User: My starting design is a 65-residue minibinder against a bacterial mRNA interferase. How does it sit?

Target: MRTSIKQGDIYTSDLGTMEGHEQRGFRPVLIMQNNILNIHLNTIIIAPLTSNLSTKDALTTYFLPKTSHQLQKDSVILLHQIRGIDKTRLRKKIARIGDKEFAHIRKQLSLIFWNI

Starting binder: MSSREQVIAGLESAAAKAQPAQKRGLERILASDDDVNEIVKFVDDNAEDGDMELLLLELEIVAAA

A model of the two together, with the target as the first chain:
């Protein structure tokens, strides 16, 4: 089977923008998009990670300890910032969350969607 | 509506709104019963977690991309 981008993978990515209000640089992102869409589309839906833990307890975020996820730093997934990006912005797969944990993240995203 | 009908309706709505490259990808999915059924299976296997709603959100994001 050919290696492909899978829901639940964590990639490094170039999320830098040329507009001055968003962070430039390489950031980890969680692949949120359905795997059939990953096969067929030129874009991919991601949620960015940050090592700024100030929001780790918010409804819109999900905490990922580095020791459980092969990450260099404790991180927070910013579920309120999910968005589509061009696949060419993805660089390297650096980790993968397990299916049970992704299901919890999916549940939290569902709560954000329905409560908004 | 069945899960399959909802998945197809969501894909069709996204394809109608999407830019040409995304539209072509969505139409390839719609043309493949196996791909549609795989999406339906994923939603059905996880239905207790609101996965249809998340799929529809996903398709809205795709359409706006």
């Amino acid at each position: 089977m050919r290696t492909s981008i899978k829901q639940g993978d964590i990639y490094t990515s170039d999320l830098g923008t040329m507009e001055g209000h968003e962070q430039r640089g390489f950031r980890p992102v969680l692949i949120m998009q359905n795997n059939i869409l990953n096969i067929h589309l030129n874009t991919i839906i991601i949620a960015p990670l940050t090592s700024n833990l100030s929001t780790k307890d918010a409804l819109t975020t999900y905490f990922l300890p580095k020791t459980s996820h092969q990450l260099q730093k404790d991180s927070v997934i910013l579920l309120h910032q999910i968005r589509g990006i061009d696949k060419t912005r993805l660089r390297k797969k650096i980790a993968r969350i397990g299916d049970k944990e992704f299901a919890h993240i999916r549940k939290q995203l569902s709560l954000i969607f329905w409560n908004i | 509506m069945s899960s399959r009908e909802q998945v197809i309706a969501g894909l069709e709505s996204a394809a109608a709104k999407a830019q040409p490259a995304q539209k072509r990808g969505l139409e390839r999915i719609l043309a493949s019963d196996d791909d549609v059924n795989e999406i339906v299976k994923f939603v059905d296997d996880n239905a207790e977690d609101g996965d249809m709603e998340l799929l529809l959100l996903e398709l809205e994001i795709v359409a706006a991309a």

Advisor: Helices 2 and 3 cover the target's I36, L37, H40 and L41, while helix 4 runs past its N34 and I45 to R106 and W114. All structures and binding effects here are computed, not measured. Each mutant is compared with the parent, the best design so far.

User: Binder E53 lies against target W114. How does E53→F bind compared with the parent?

Advisor: Far more weakly, by prediction, and with no reliable pose. The contacts don't explain why a ring fares so poorly beside tryptophan.

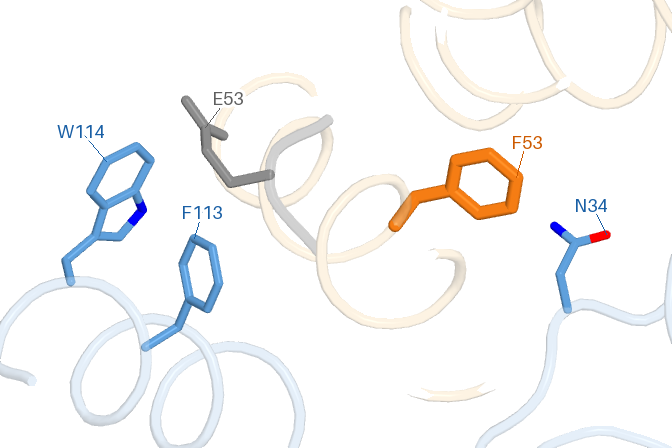
E53→F overlaid on the parent's pose, with the old side chain gray, the new one orange and target N34, F113 and W114 blue. Here and below, any dashes link polar atoms that lie close in one sampled model; the discussion ignores those that don't recur across predictions.

User: Binder L54 touches target R106, L109 and S110. I can only afford mutants that improve binding. Does L54→F qualify?

Advisor: It doesn't; predicted binding goes down, and the pose becomes uncertain. A rigid ring may fit this space poorly.

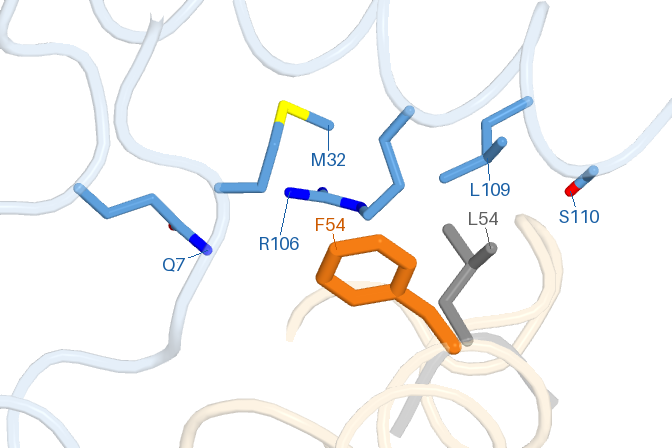
L54→F near target R106, L109 and S110.

User: Binder I39 rests on target I36. What would you anticipate from I39→Q?

Advisor: A large predicted decline. No dependable pose emerges, perhaps because a polar amide is a poor partner for the target's hydrophobic isoleucine.

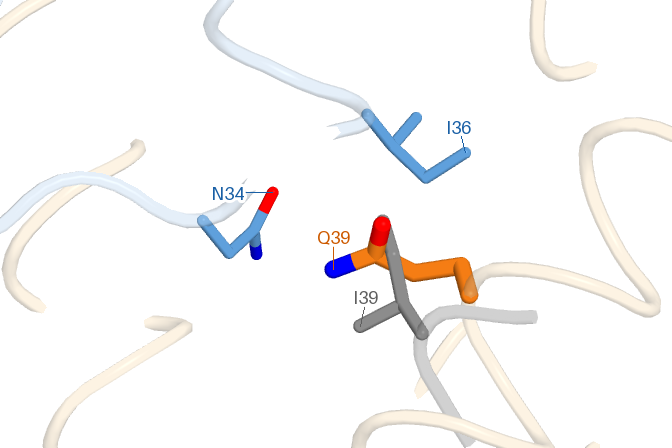
I39→Q beside target N34 and I36.

User: Binder L26 meets target L41. Is binding stronger or weaker with L26→Q?

Advisor: Much weaker in the prediction, which cannot place the binder with confidence. Losing the nonpolar contact between two leucines is the likely cost.

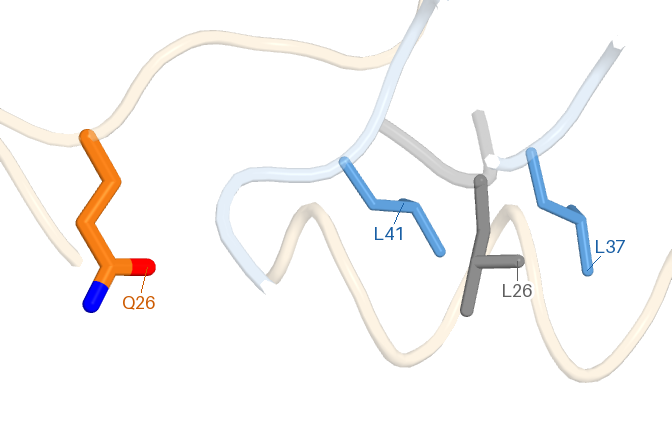
L26→Q overlaid on the parent's pose, by target L37 and L41.

User: What happens if that same leucine against target L41 gets the swap L26→F?

Advisor: Predicted binding gets weaker, again without a settled pose. The loss is smaller than with glutamine, suggesting that hydrophobic character matters here but shape does too.

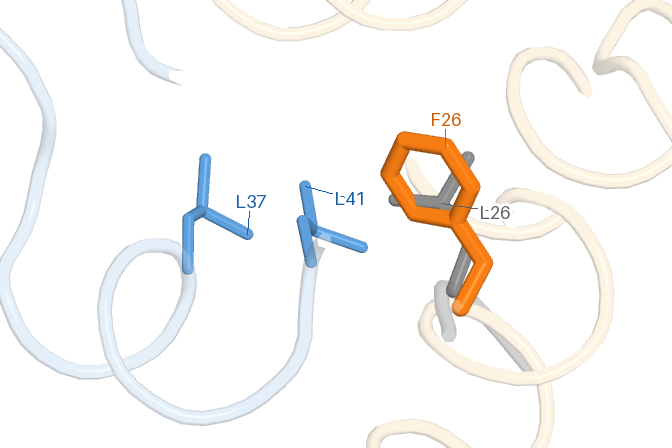
L26→F beside target L37 and L41.

User: Binder E58 touches target Q33, N34, L37 and I45, and hydrogen-bonds to the N34 backbone. Does E58→F help or harm?

Advisor: It harms predicted binding badly and leaves the pose unresolved. Phenylalanine cannot make that hydrogen bond and may crowd the site.

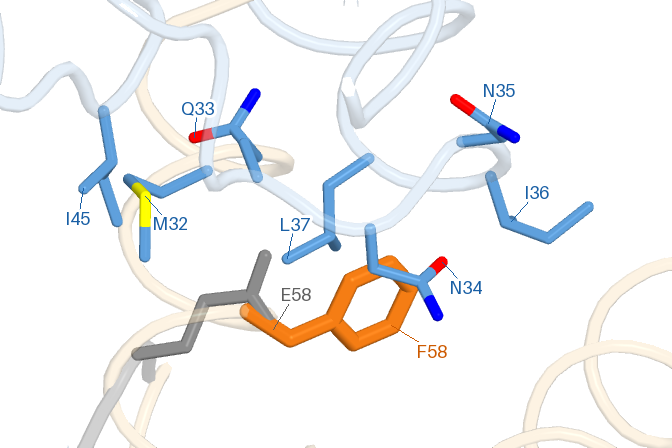
E58→F overlaid on the parent's pose, among target Q33, N34, L37 and I45.

User: Back to binder L54, against target R106, L109 and S110. How does L54→W compare with the parent?

Advisor: It is predicted to bind far more weakly, with no trustworthy placement. Tryptophan costs more than phenylalanine, consistent with limited room for rings.

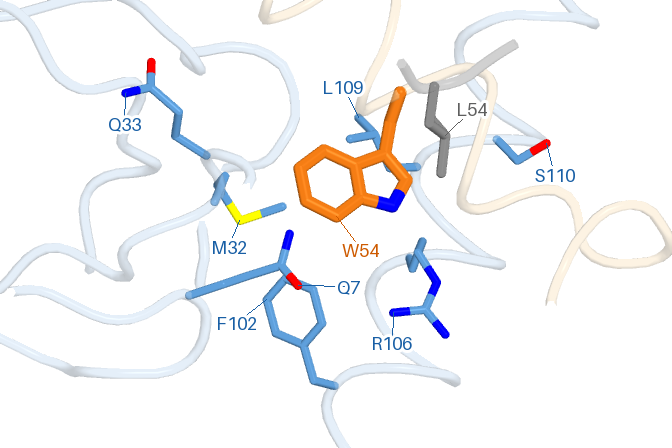
L54→W overlaid on the parent's pose, near target M32, R106, L109 and S110.

User: Binder L59 sits on target L37. Does L59→F earn a place in my budget?

Advisor: No; computed binding falls. The pose is uncertain, but the ring may disturb the fit between the two leucines.

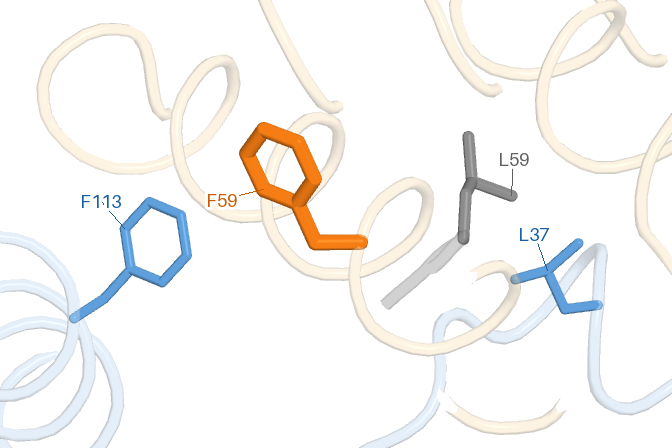
L59→F overlaid on the parent's pose, by target L37 and F113.

User: Binder Q22 touches target L41 and T43, hydrogen-bonding to the latter. What would you expect from Q22→D?

Advisor: A large predicted improvement, making this mutant the parent. D22 keeps the L41 contact and T43 bond, and adds hydrogen bonds to the target backbone at N42 and T43. A short carboxylate probably suits that loop's backbone NH groups. Elsewhere, binder R28 gains a bond to the backbone of target H40, while helix 4 gains some contacts and loses others.

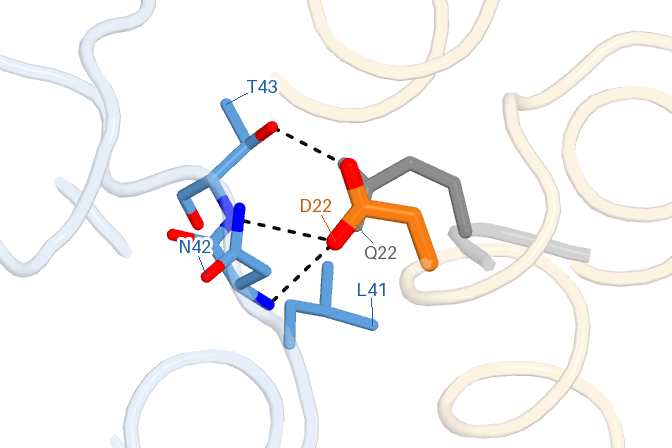
Q22→D beside target L41, N42 and T43.

User: Binder L57 now touches target I82 and F113. Stronger or weaker with L57→Y?

Advisor: Neither; the predictions are about equal, so leucine stays. Tyrosine only grazes target I82, which suggests that close packing here contributes little.

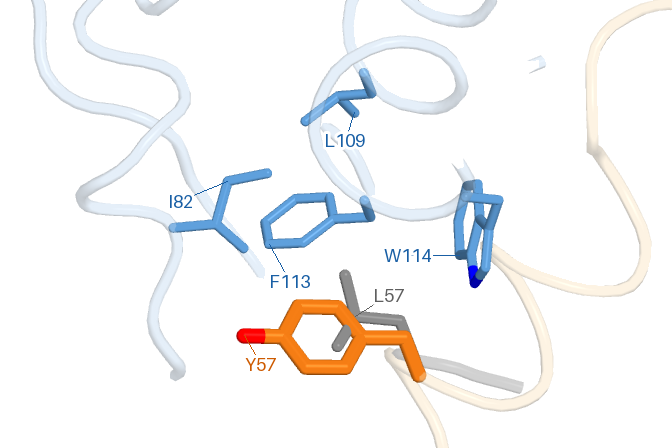
L57→Y near target I82, L109, F113 and W114.

User: Binder D51 lies against target R106 and forms a salt bridge with it. What happens with D51→A?

Advisor: Predicted binding improves, and the swap joins Q22→D in the parent. Alanine gives up the salt bridge but still touches R106, which now hydrogen-bonds to the backbone of binder D49. Binder L55 also meets target N34. Possibly the salt bridge does not repay the cost of stripping water from aspartate, and alanine also favors a helix.

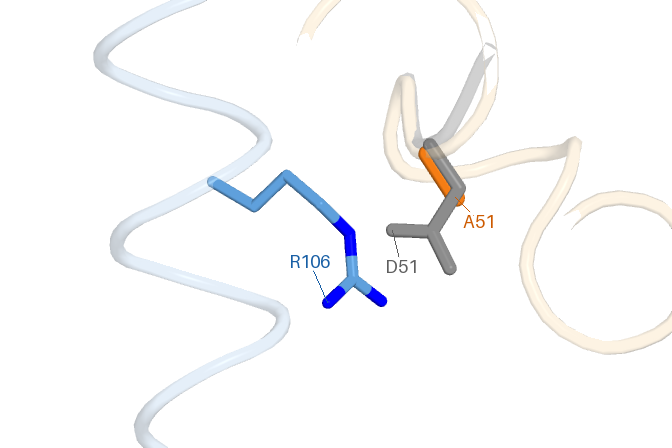
D51→A beside target R106.

User: In this parent, binder L54 contacts target R106 and L109. Does L54→Q help or harm?

Advisor: Neither, by prediction, so it isn't kept. Glutamine holds both contacts and hydrogen-bonds to target R106 and the M32 backbone, but the new contacts from binder D49 and L55 disappear. The gains and losses may cancel.

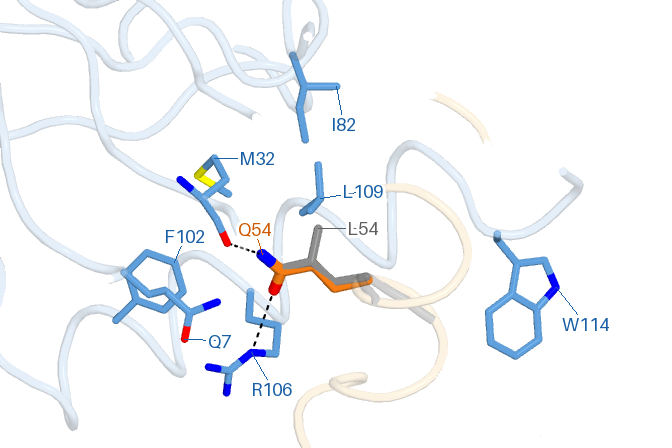
L54→Q among target M32, R106 and L109.

User: Binder A21 only brushes target N42. How does A21→T bind relative to the parent?

Advisor: About equally in the prediction. Threonine also just skims N42, so this position probably lies too near the rim to matter much.

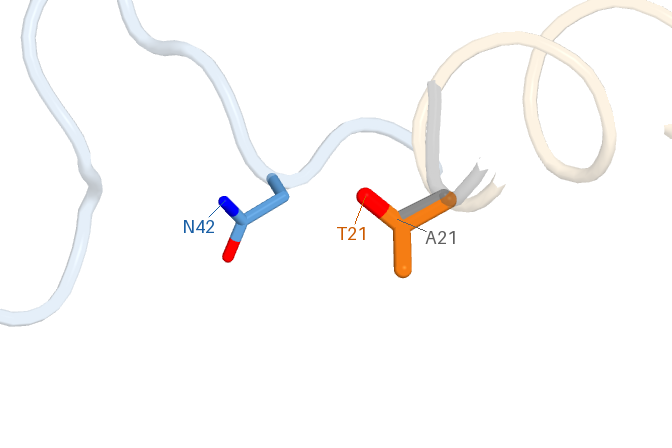
A21→T beside target N42.

User: Binder E58 now touches target Q33 and I45 and still bonds to the N34 backbone. Does E58→T qualify for my budget?

Advisor: It doesn't; predicted binding drops. Threonine keeps the Q33 and I45 contacts but loses the hydrogen bond, and binder E53, L55 and V62 lose some packing. Taken with the phenylalanine mutant, this suggests the position needs an acceptor long enough to reach that backbone.

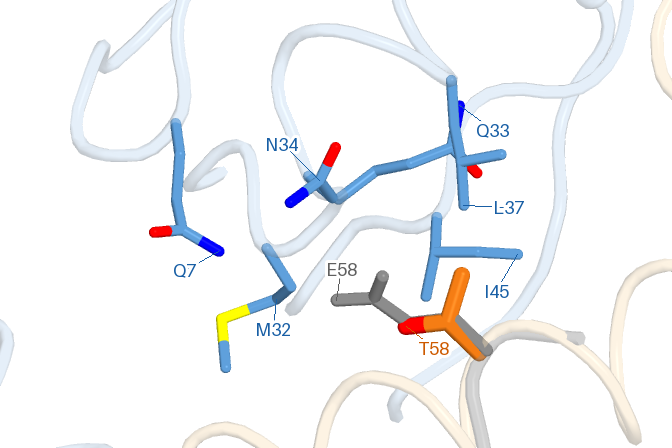
E58→T among target Q33, N34 and I45.

User: Binder R28 hydrogen-bonds to both the backbone and side chain of target H40. What do you anticipate from R28→K?

Advisor: Essentially no predicted change. Lysine hardly reaches H40, so those bonds appear to add little, perhaps because water competes for them.

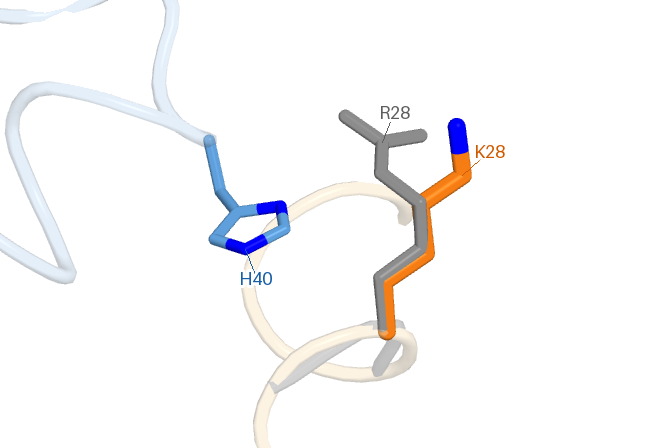
R28→K beside target H40.

User: Binder V62 rests on target L41 and T43. Stronger or weaker with V62→I?

Advisor: About equal, as modelled. Isoleucine keeps both contacts and reaches target I45. There seems to be room for the extra carbon, but little reward.

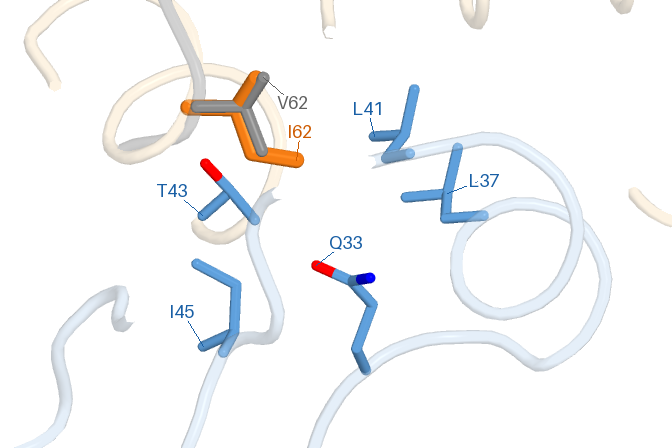
V62→I near target L41, T43 and I45.

User: Binder L57 lies against target I82 and W114 in the current parent. What happens with L57→M?

Advisor: Predicted binding is roughly unchanged. Methionine keeps target I82 and trades W114 for F113. As with tyrosine, the position seems forgiving.

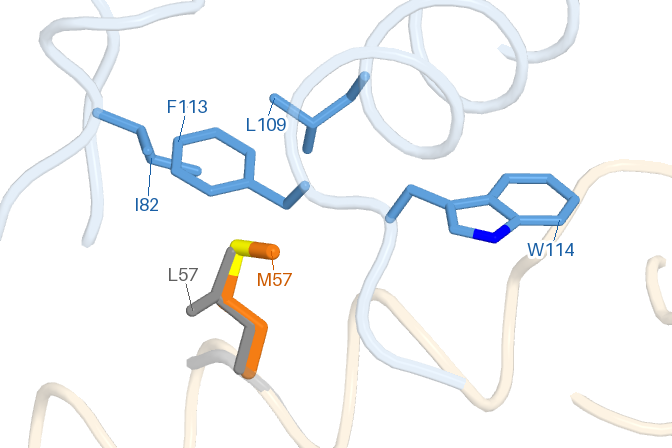
L57→M near target I82, F113 and W114.

User: For binder L54, against target R106 and L109, does L54→M help or harm?

Advisor: Neither, in the prediction. Methionine adds contacts with target M32 and F102, while binder A51 leaves target R106 and the bond from binder D49 moves to target S110. Flexible chains seem to fit where rings do not, although the ring mutants come from an earlier parent.

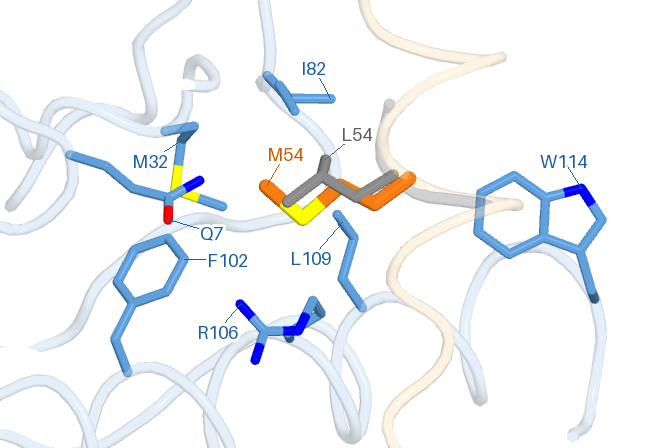
L54→M among target M32, F102, R106 and L109.

User: Which design ranks best overall?

Advisor: The one carrying Q22→D/D51→A, which has a confidently modelled interface and is predicted to bind far better than the start.

Final binder: MSSREQVIAGLESAAAKAQPADKRGLERILASDDDVNEIVKFVDDNAEDGAMELLLLELEIVAAA

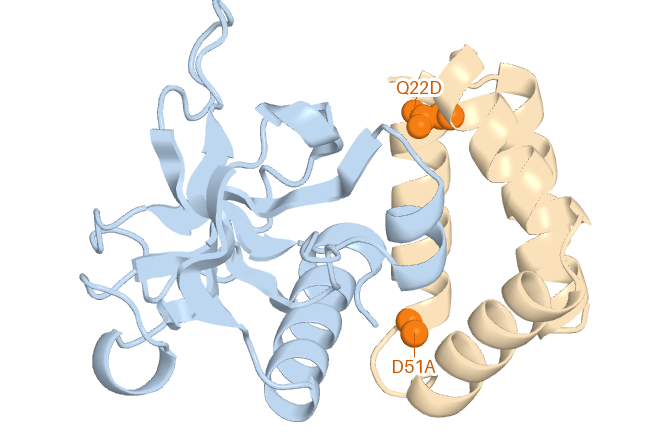
The final complex, with the target pale blue, the binder pale orange and the Q22→D/D51→A side chains as orange spheres.

User: What does this target want from a binder?

Advisor: The predictions favor carboxylates that reach the target's loop backbone: binder D22 for target N42 and T43, and binder E58 for target N34. Alongside them, they favor aliphatic side chains, with binder L26, I39 and L59 covering target L41, I36 and L37 respectively.

Near target R106, they prefer alanine to aspartate at binder position 51 and accept leucine, methionine or glutamine at 54. Binder positions 21, 28, 57 and 62 tolerate the swaps tried, so more contacts need not mean better predicted binding.

The predictions argue against aromatic rings at binder positions 26, 53, 54, 58 and 59, glutamine at 26 or 39, and shortening E58 until it loses its backbone hydrogen bond.